# Substitutions in an antibody against a GntR-type protein

The surface this antibody Fv covers is a patch of helices and loops, mixing nonpolar side chains, exposed backbone and positive charges. It belongs to an HTH gntR-type domain-containing protein from Saccharopolyspora.

Target: MGLNPGDKRPAYQQVADNLRRMIVTGELAPGDQLPSISALREEYGISPMTARAAIKELSSAGLVVVRQGQGAFVLEGAAAKTDLTVDDLAELFQQLSSAVETLTQRVAEIEAKLPADQEKSEPQGRKRGR

Starting antibody: VH: QVQLQHSGGGLEQPGGSLRISCAASGFRVSDHDMSWVRQAPGKGLQWVSTIDDLDNETHYADSVRGRFTVSRDTSKNMVYLQMNSLRVEDTALYYCVKQDILNDFWGQGTLVTVSS VL: DIQMTQSPATLSVSPGETVTLSCRASQSINFNLAWYRHKAGQAPMILVSGASTRASGAPARFSGSGYGTEFTLTITSLQSEDFAVYYCLQLSSYPFTFGQGTKVEVK

Structure prediction before any mutation:
Amino acid sequence: MGLNPGDKRPAYQQVADNLRRMIVTGELAPGDQLPSISALREEYGISPMTARAAIKELSSAGLVVVRQGQGAFVLEGAAAKTDLTVDDLAELFQQLSSAVETLTQRVAEIEAKLPADQEKSEPQGRKRGR
Amino acid sequence: QVQLQHSGGGLEQPGGSLRISCAASGFRVSDHDMSWVRQAPGKGLQWVSTIDDLDNETHYADSVRGRFTVSRDTSKNMVYLQMNSLRVEDTALYYCVKQDILNDFWGQGTLVTVSS
Amino acid sequence: DIQMTQSPATLSVSPGETVTLSCRASQSINFNLAWYRHKAGQAPMILVSGASTRASGAPARFSGSGYGTEFTLTITSLQSEDFAVYYCLQLSSYPFTFGQGTKVEVK
Repeated sequence: MGLNPGDKRPAYQQVADNLRRMIVTGELAPGDQLPSISALREEYGISPMTARAAIKELSSAGLVVVRQGQGAFVLEGAAAKTDLTVDDLAELFQQLSSAVETLTQRVAEIEAKLPADQEKSEPQGRKRGR
Repeated sequence: QVQLQHSGGGLEQPGGSLRISCAASGFRVSDHDMSWVRQAPGKGLQWVSTIDDLDNETHYADSVRGRFTVSRDTSKNMVYLQMNSLRVEDTALYYCVKQDILNDFWGQGTLVTVSS
Repeated sequence: DIQMTQSPATLSVSPGETVTLSCRASQSINFNLAWYRHKAGQAPMILVSGASTRASGAPARFSGSGYGTEFTLTITSLQSEDFAVYYCLQLSSYPFTFGQGTKVEVK
């Protein structure tokens, strides 16, 4: 994930926006715990203060609740509280494209195995249209 | 206007205790990381402690951990540093610092002297 | 703990010169470094945060660069108020640690 060198926004806003996108796209579902402060620091190379500022941004937008000593958690209905951006739609489209590619490959693998199995199955009195 | 007013400095004996204070105006101490930084005579700056703005977690330099406690009182808009088991090497000018992402604001400091 | 080492310890220069101060971290701190100027009798003043972002209120003649373990602060056209001690501070992980300082003095 990491920070985008071409993005001129403060690091805490970039981190908050990445997490917001994960909420909007369903990668973080309601009730899910956000990455810890330590995990955010490692992933983005940011200070503890910057990681906390990103979490505060999401909390003030009503997307997460901070439970002291436990972390931050996605609120019910959080994805509906924020508008989709063009970047959000691009991410959703990429997720869909990747899923289609994976399914296409799995179907191809299944089809490569079927000719022998289908020949054996048909003499067993299968009544369905073929 | 942001201001940080120090109080509570003075002279103590080794093994003694002292509480120093920082009164804030122009902002709420609960909304920012608040830190203590010190400078011993003839020495450089040393970070001492921070109380964070999210869940009041506290962090300390190795040399003071277990002896010093940072806290704040949001009703009085004050930050405190409780210094116990004082040592001669704790002698320093102690700064209270309001930390923000791109900037910070420093008080003028208060002198703590530890000597027999 | 992350140790911060500044060089040189002292720098003797004339007004109007361009100077570069160095700061090295004992392990990677990414960009999580701040630079401070500390003039006698005053509280320290932040000049640069995030290794290269000039702080609000810091003069334009100050610029920082670096990533990982090696960092520099450049002062172009040094002014009279710039004869002071300079510190770097790592903010990557607790405990936060300053370098020992670089004193910039008039030649």

Every structure and binding outcome here is computed, and none is measured. Antibody residues are marked HC (heavy chain) or LC (light chain) and numbered sequentially along each chain; unmarked residues are the target's. Each variant is compared with the parent sequence, the best design so far.

## LC N32S

LC N32, in CDR-L1, hydrogen-bonds to the backbone of G45 and S47 and rests against I46 and S47. Does serine give stronger, weaker or unchanged predicted binding?

Result: Much weaker predicted binding, so the parent stays. The variant has no reliable placement on the target. Serine is probably too short to make the same hydrogen bonds.

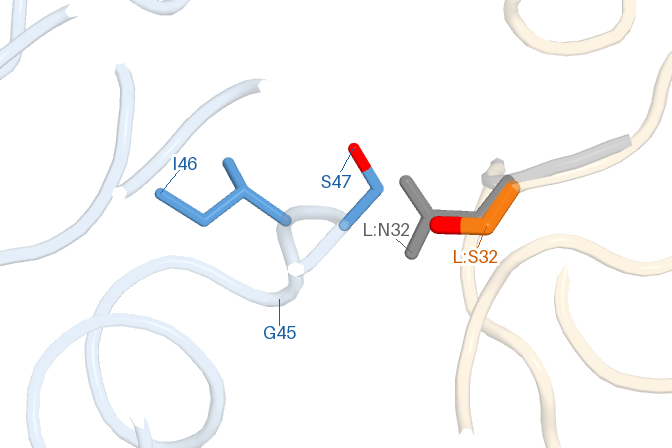
LC N32S overlaid on the parent's pose, with the old side chain gray, the new one orange, and target G45, I46 and S47 blue. Dashes in these pictures mark polar contacts in a single prediction; the text counts only contacts that most of the models share.

## HC D53E/L54G

In CDR-H2, HC D53 forms salt bridges with R52 and K56, while HC L54 lies against R52 and V66. Does this variant gain or lose predicted affinity?

Result: It loses predicted affinity heavily and is dropped. No dependable binding mode emerges. Glycine removes a nonpolar side chain and glutamate shifts a charge; either could be responsible.

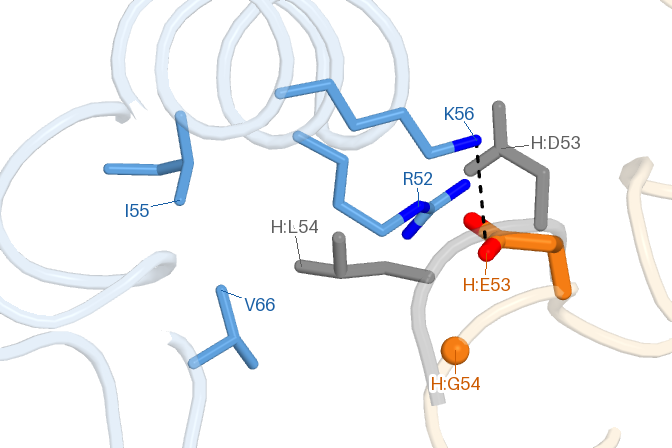
HC D53E/L54G with target R52, I55, K56 and V66.

## LC N30Y

LC N30, in CDR-L1, sits against G45. How does tyrosine rate as a modification?

Result: Beneficial, by prediction, and it is kept. Tyrosine still meets G45, and HC Q99 gains contact with M49. The broad ring may cover the exposed glycine better.

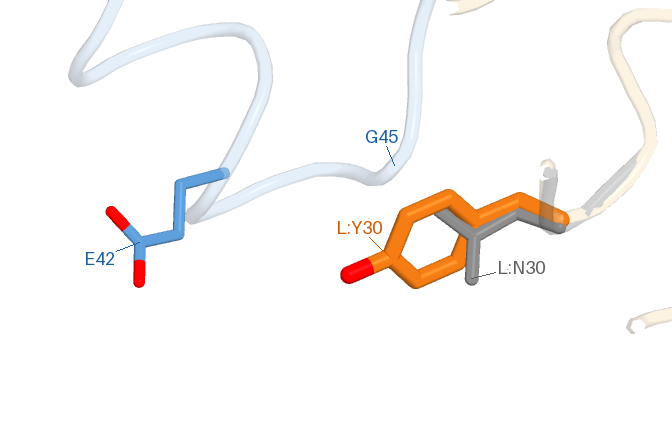
LC N30Y with target E42 and G45.

## HC D100E/LC N32L

HC D100, in CDR-H3, only grazes M49, while LC N32 bonds to the backbone of G45 and S47. Do glutamate and leucine leave modelled binding unchanged?

Result: No, modelled binding falls sharply, and neither is kept. The complex becomes uncertain. Leucine's side chain cannot hydrogen-bond, a plausible cause, though this pair alone cannot show it.

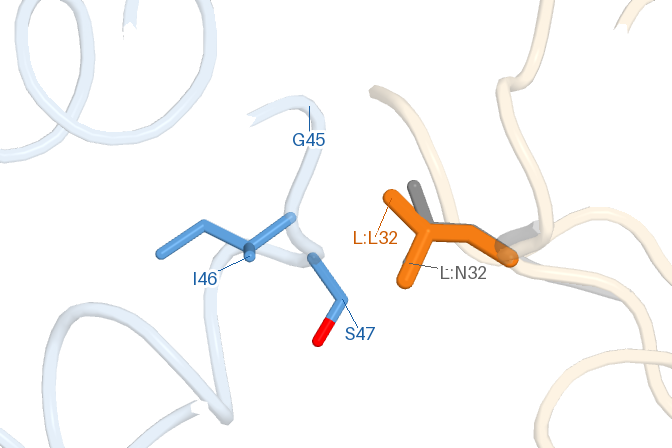
LC N32L overlaid on the parent's pose, beside target G45, I46 and S47.

## LC F31Y/S92N

LC F31, in CDR-L1, nestles against L3 and I46. LC S92, in CDR-L3, makes a backbone hydrogen bond to R41. Do these substitutions help or harm?

Result: They harm predicted binding and are discarded. The R41 bond survives and HC L54 reaches I55, but LC Y31 finds no stable contact. Its hydroxyl may suit the nonpolar patch poorly, although the asparagine could also contribute.

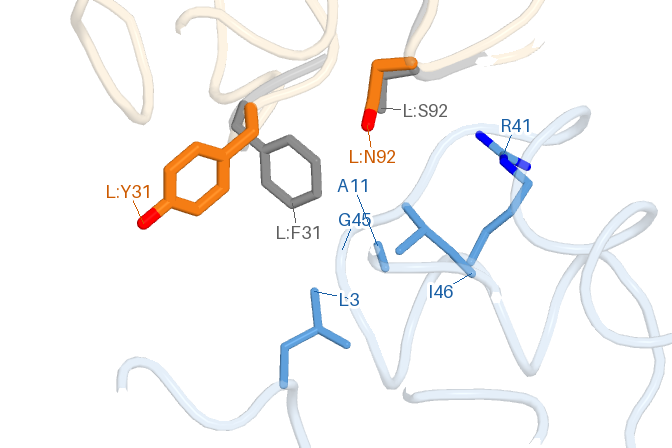
LC F31Y/S92N with target L3, A11, R41, G45 and I46.

## HC D31F

In the current parent, HC D31 of CDR-H1 only brushes K56. Is the phenylalanine variant expected to bind more tightly or more loosely?

Result: More loosely, by prediction, so aspartate stays. HC F31 makes a backbone hydrogen bond to K56, and HC L54 gains contact with I55. These contacts do not explain the decline.

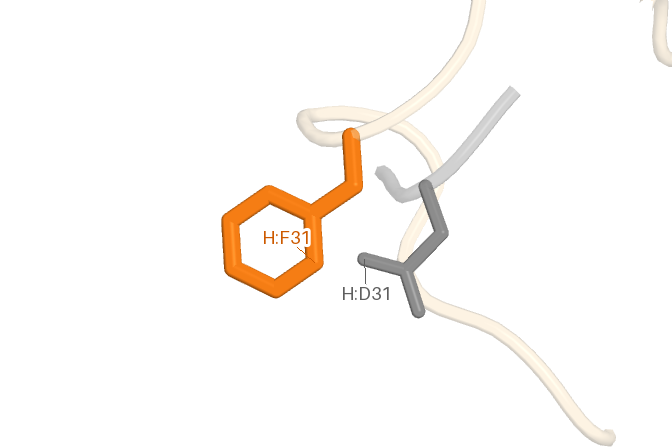
HC D31F, with no target residue near enough to draw.

## LC N32S with LC Y30 present

LC N32 still bonds to the backbone of G45 and S47. In this background, does serine make a stronger, weaker or equal predicted binder?

Result: A far weaker predicted binder, again dropped. The antibody has no well-defined position, suggesting that the nearby tyrosine cannot make up for losing asparagine.

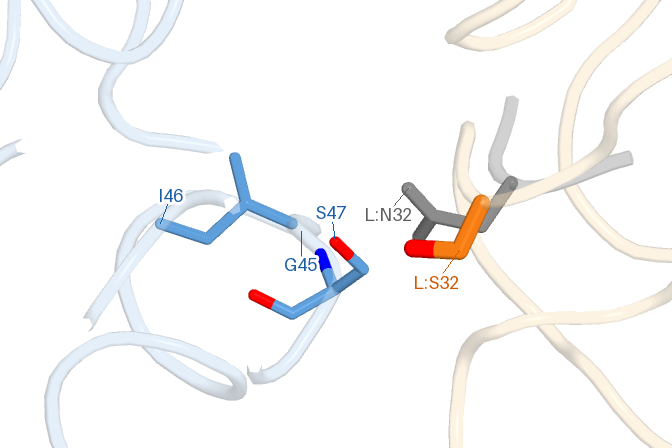
LC N32S with target G45, I46 and S47.

## HC D33L/LC S92W

HC D33, in CDR-H1, touches M49 and forms a salt bridge with R52. LC S92 has its backbone bond to R41. Is predicted affinity gained or lost?

Result: Much predicted affinity is lost, and the parent stands. No trustworthy arrangement is found. Removing the charge, crowding the interface with tryptophan, or both could account for this.

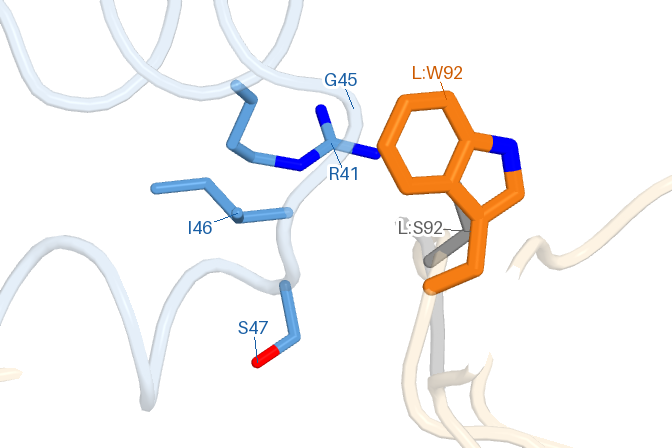
LC S92W with target R41, G45, I46 and S47.

## HC D52T/LC S93E

HC D52, in CDR-H2, lies against R52 and pairs with its charge. LC S93, in CDR-L3, scarcely reaches R41. How does this combination rate?

Result: Beneficial in the prediction, and both substitutions carry forward. LC E93 forms a salt bridge with R41, and HC T52 remains against R52. LC Y94 gains a hydrogen bond to R52, and HC L54 meets I55. R52 loses its salt bridges to HC positions 52 and 53, and HC Q99 leaves M49. Spreading the acidic partners across both arginines may help, but neither substitution can take sole credit.

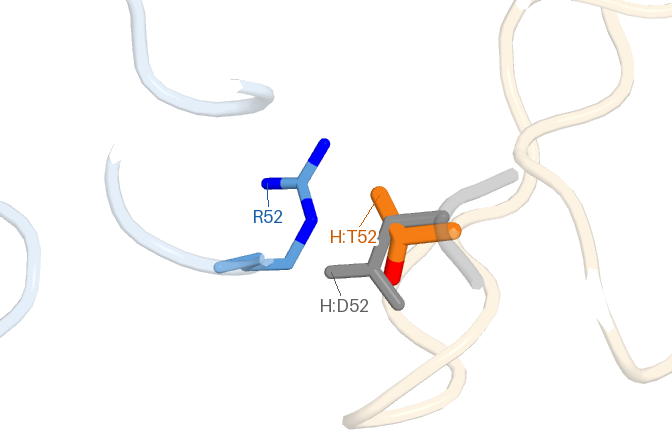
HC D52T with target R52.

## LC E93P

LC E93 now pairs with R41. Does proline leave computed binding unchanged?

Result: No, computed binding drops steeply, so glutamate stays. Proline hardly reaches R41. HC D33 loses M49, though HC Q99 regains it and HC D53 again bridges to R52. Both the missing charge and a constrained loop may matter.

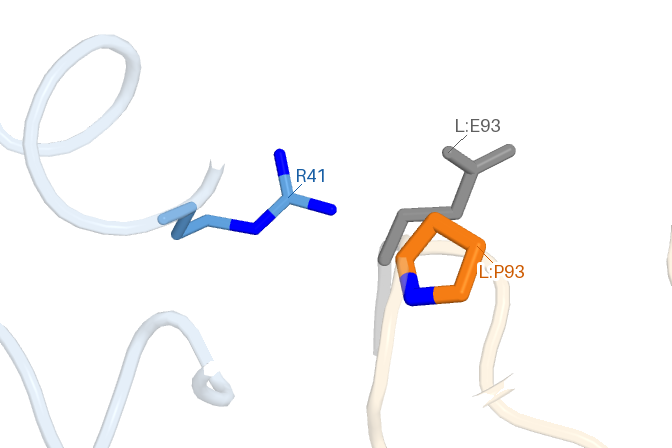
LC E93P with target R41.

## HC N56D

HC N56, in CDR-H2, makes marginal contact with Q68. Does aspartate help or harm?

Result: Neither, really; predicted binding is similar and the parent is retained. The Q68 contact stays faint, HC D53 regains its R52 salt bridge, and HC L54 loses contact with K56. This position seems peripheral.

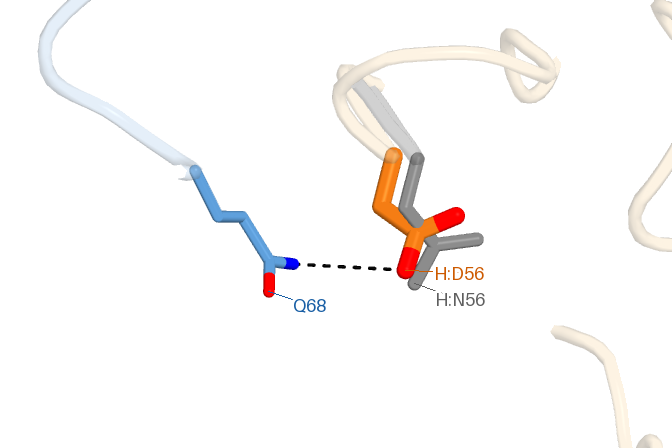
HC N56D with target Q68.

## HC T52M

HC T52 rests against R52. Is modelled binding tighter or looser with methionine?

Result: Modelled binding is far looser, and threonine stays. Methionine still touches R52, but the LC Y94 bond to R52 disappears, as do the contacts of HC D33 with M49 and HC L54 with K56. HC D53 regains R52 and HC Q99 regains M49. The longer side chain probably displaces its neighbours.

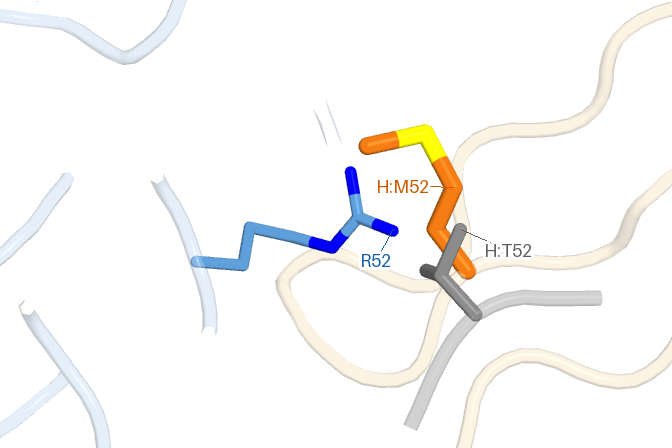
HC T52M with target R52.

## HC T52A

Alanine replaces the same threonine beside R52. Is predicted binding stronger, weaker or unchanged?

Result: About unchanged in the prediction, so the parent remains. Alanine keeps the R52 contact, and HC D55 gains a backbone hydrogen bond to Q68. Threonine's hydroxyl appears dispensable.

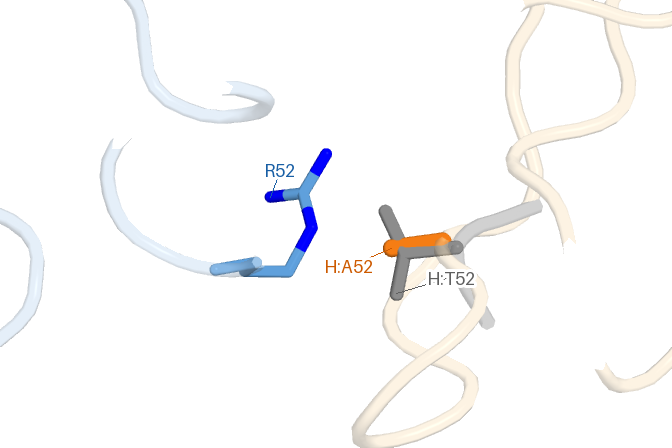
HC T52A with target R52.

## HC I101P

HC I101, in CDR-H3, contacts Y12, M49, T50 and A53. Does the proline variant gain or lose predicted affinity?

Result: It gains predicted affinity and becomes the parent sequence. Proline keeps only the Y12 contact, while HC L102 now meets P10. Proline may hold the loop in a favorable shape, outweighing the lost packing.

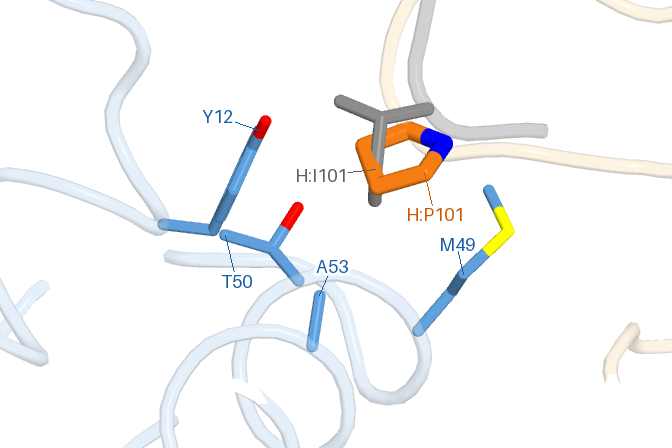
HC I101P with target Y12, M49, T50 and A53.

## LC Y30H

LC Y30 covers G45. How does histidine rate in its place?

Result: Predicted to be neutral, and tyrosine is retained. Histidine also lies against G45, suggesting that either flat ring serves.

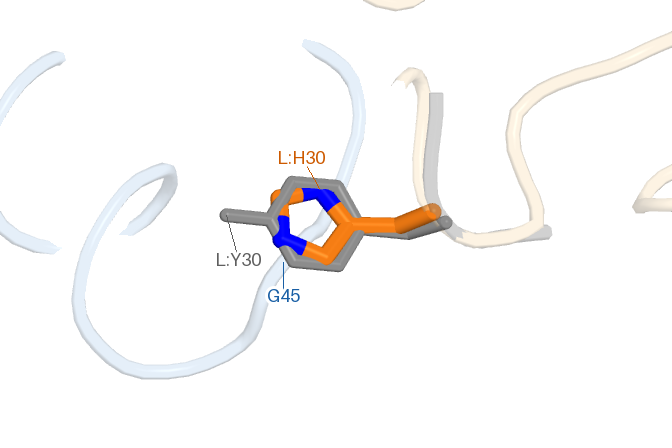
LC Y30H with target G45.

## HC D100E

HC D100 only skims M49. Does glutamate alone leave predicted binding unchanged?

Result: Yes, predicted binding is essentially unchanged, and the parent stays. Glutamate is just as marginal against M49. This points to LC N32L as the cause of the earlier paired loss, although the background has since changed.

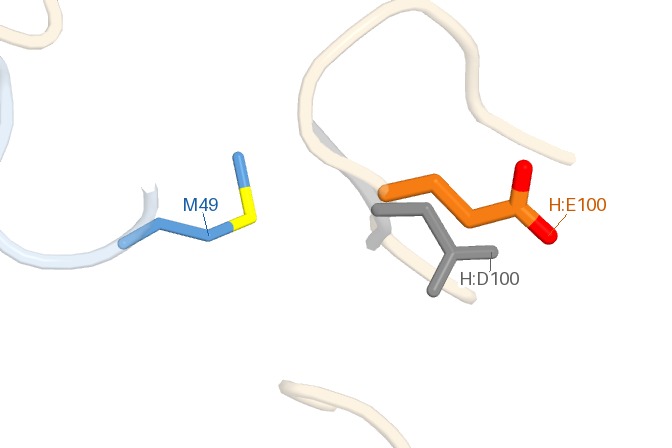
HC D100E with target M49.

## The resulting design

The best design overall carries HC D52T/I101P and LC N30Y/S93E, and is predicted to bind far better than the start.

Final antibody: VH: QVQLQHSGGGLEQPGGSLRISCAASGFRVSDHDMSWVRQAPGKGLQWVSTITDLDNETHYADSVRGRFTVSRDTSKNMVYLQMNSLRVEDTALYYCVKQDPLNDFWGQGTLVTVSS VL: DIQMTQSPATLSVSPGETVTLSCRASQSIYFNLAWYRHKAGQAPMILVSGASTRASGAPARFSGSGYGTEFTLTITSLQSEDFAVYYCLQLSEYPFTFGQGTKVEVK

Its interface is modelled with confidence and includes a framework contact between LC Y67 and M1. The salt bridge from LC E93 to R41 is not among its clear contacts, so that pairing may not persist.

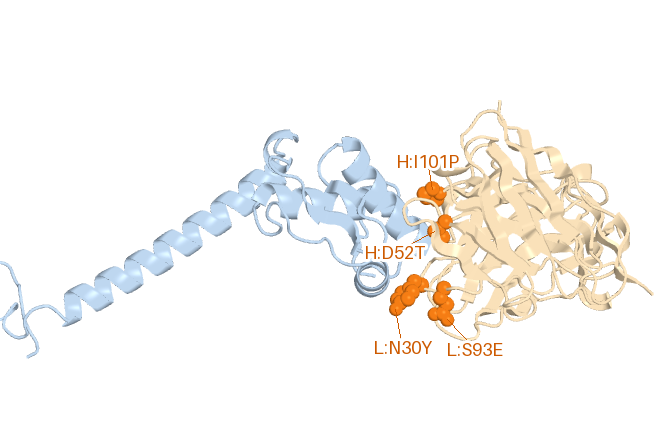
The final complex, with the target pale blue, the antibody pale orange and the side chains that differ from the start as orange spheres.

## What does this target want from a binder?

Along the target loop from G45 to S47, the predictions favor asparagine at LC 32 for backbone hydrogen bonds, an aromatic ring at LC 30, and phenylalanine at LC 31 against L3, A11 and I46.

Around R52 and K56, they favor keeping the acids HC D33 and HC D53 and the nonpolar HC L54, although these were changed only in pairs. A compact threonine or alanine at HC 52 appears to leave room for LC Y94 to bond to R52. Near R41, the favored design has serine at LC 92 and glutamate at LC 93. Near Y12 and P10, proline at HC 101 beside HC L102 is preferred, even though isoleucine touches more of the target.

The predictions argue against serine and probably leucine at LC 32, methionine at HC 52, phenylalanine at HC 31 and proline at LC 93.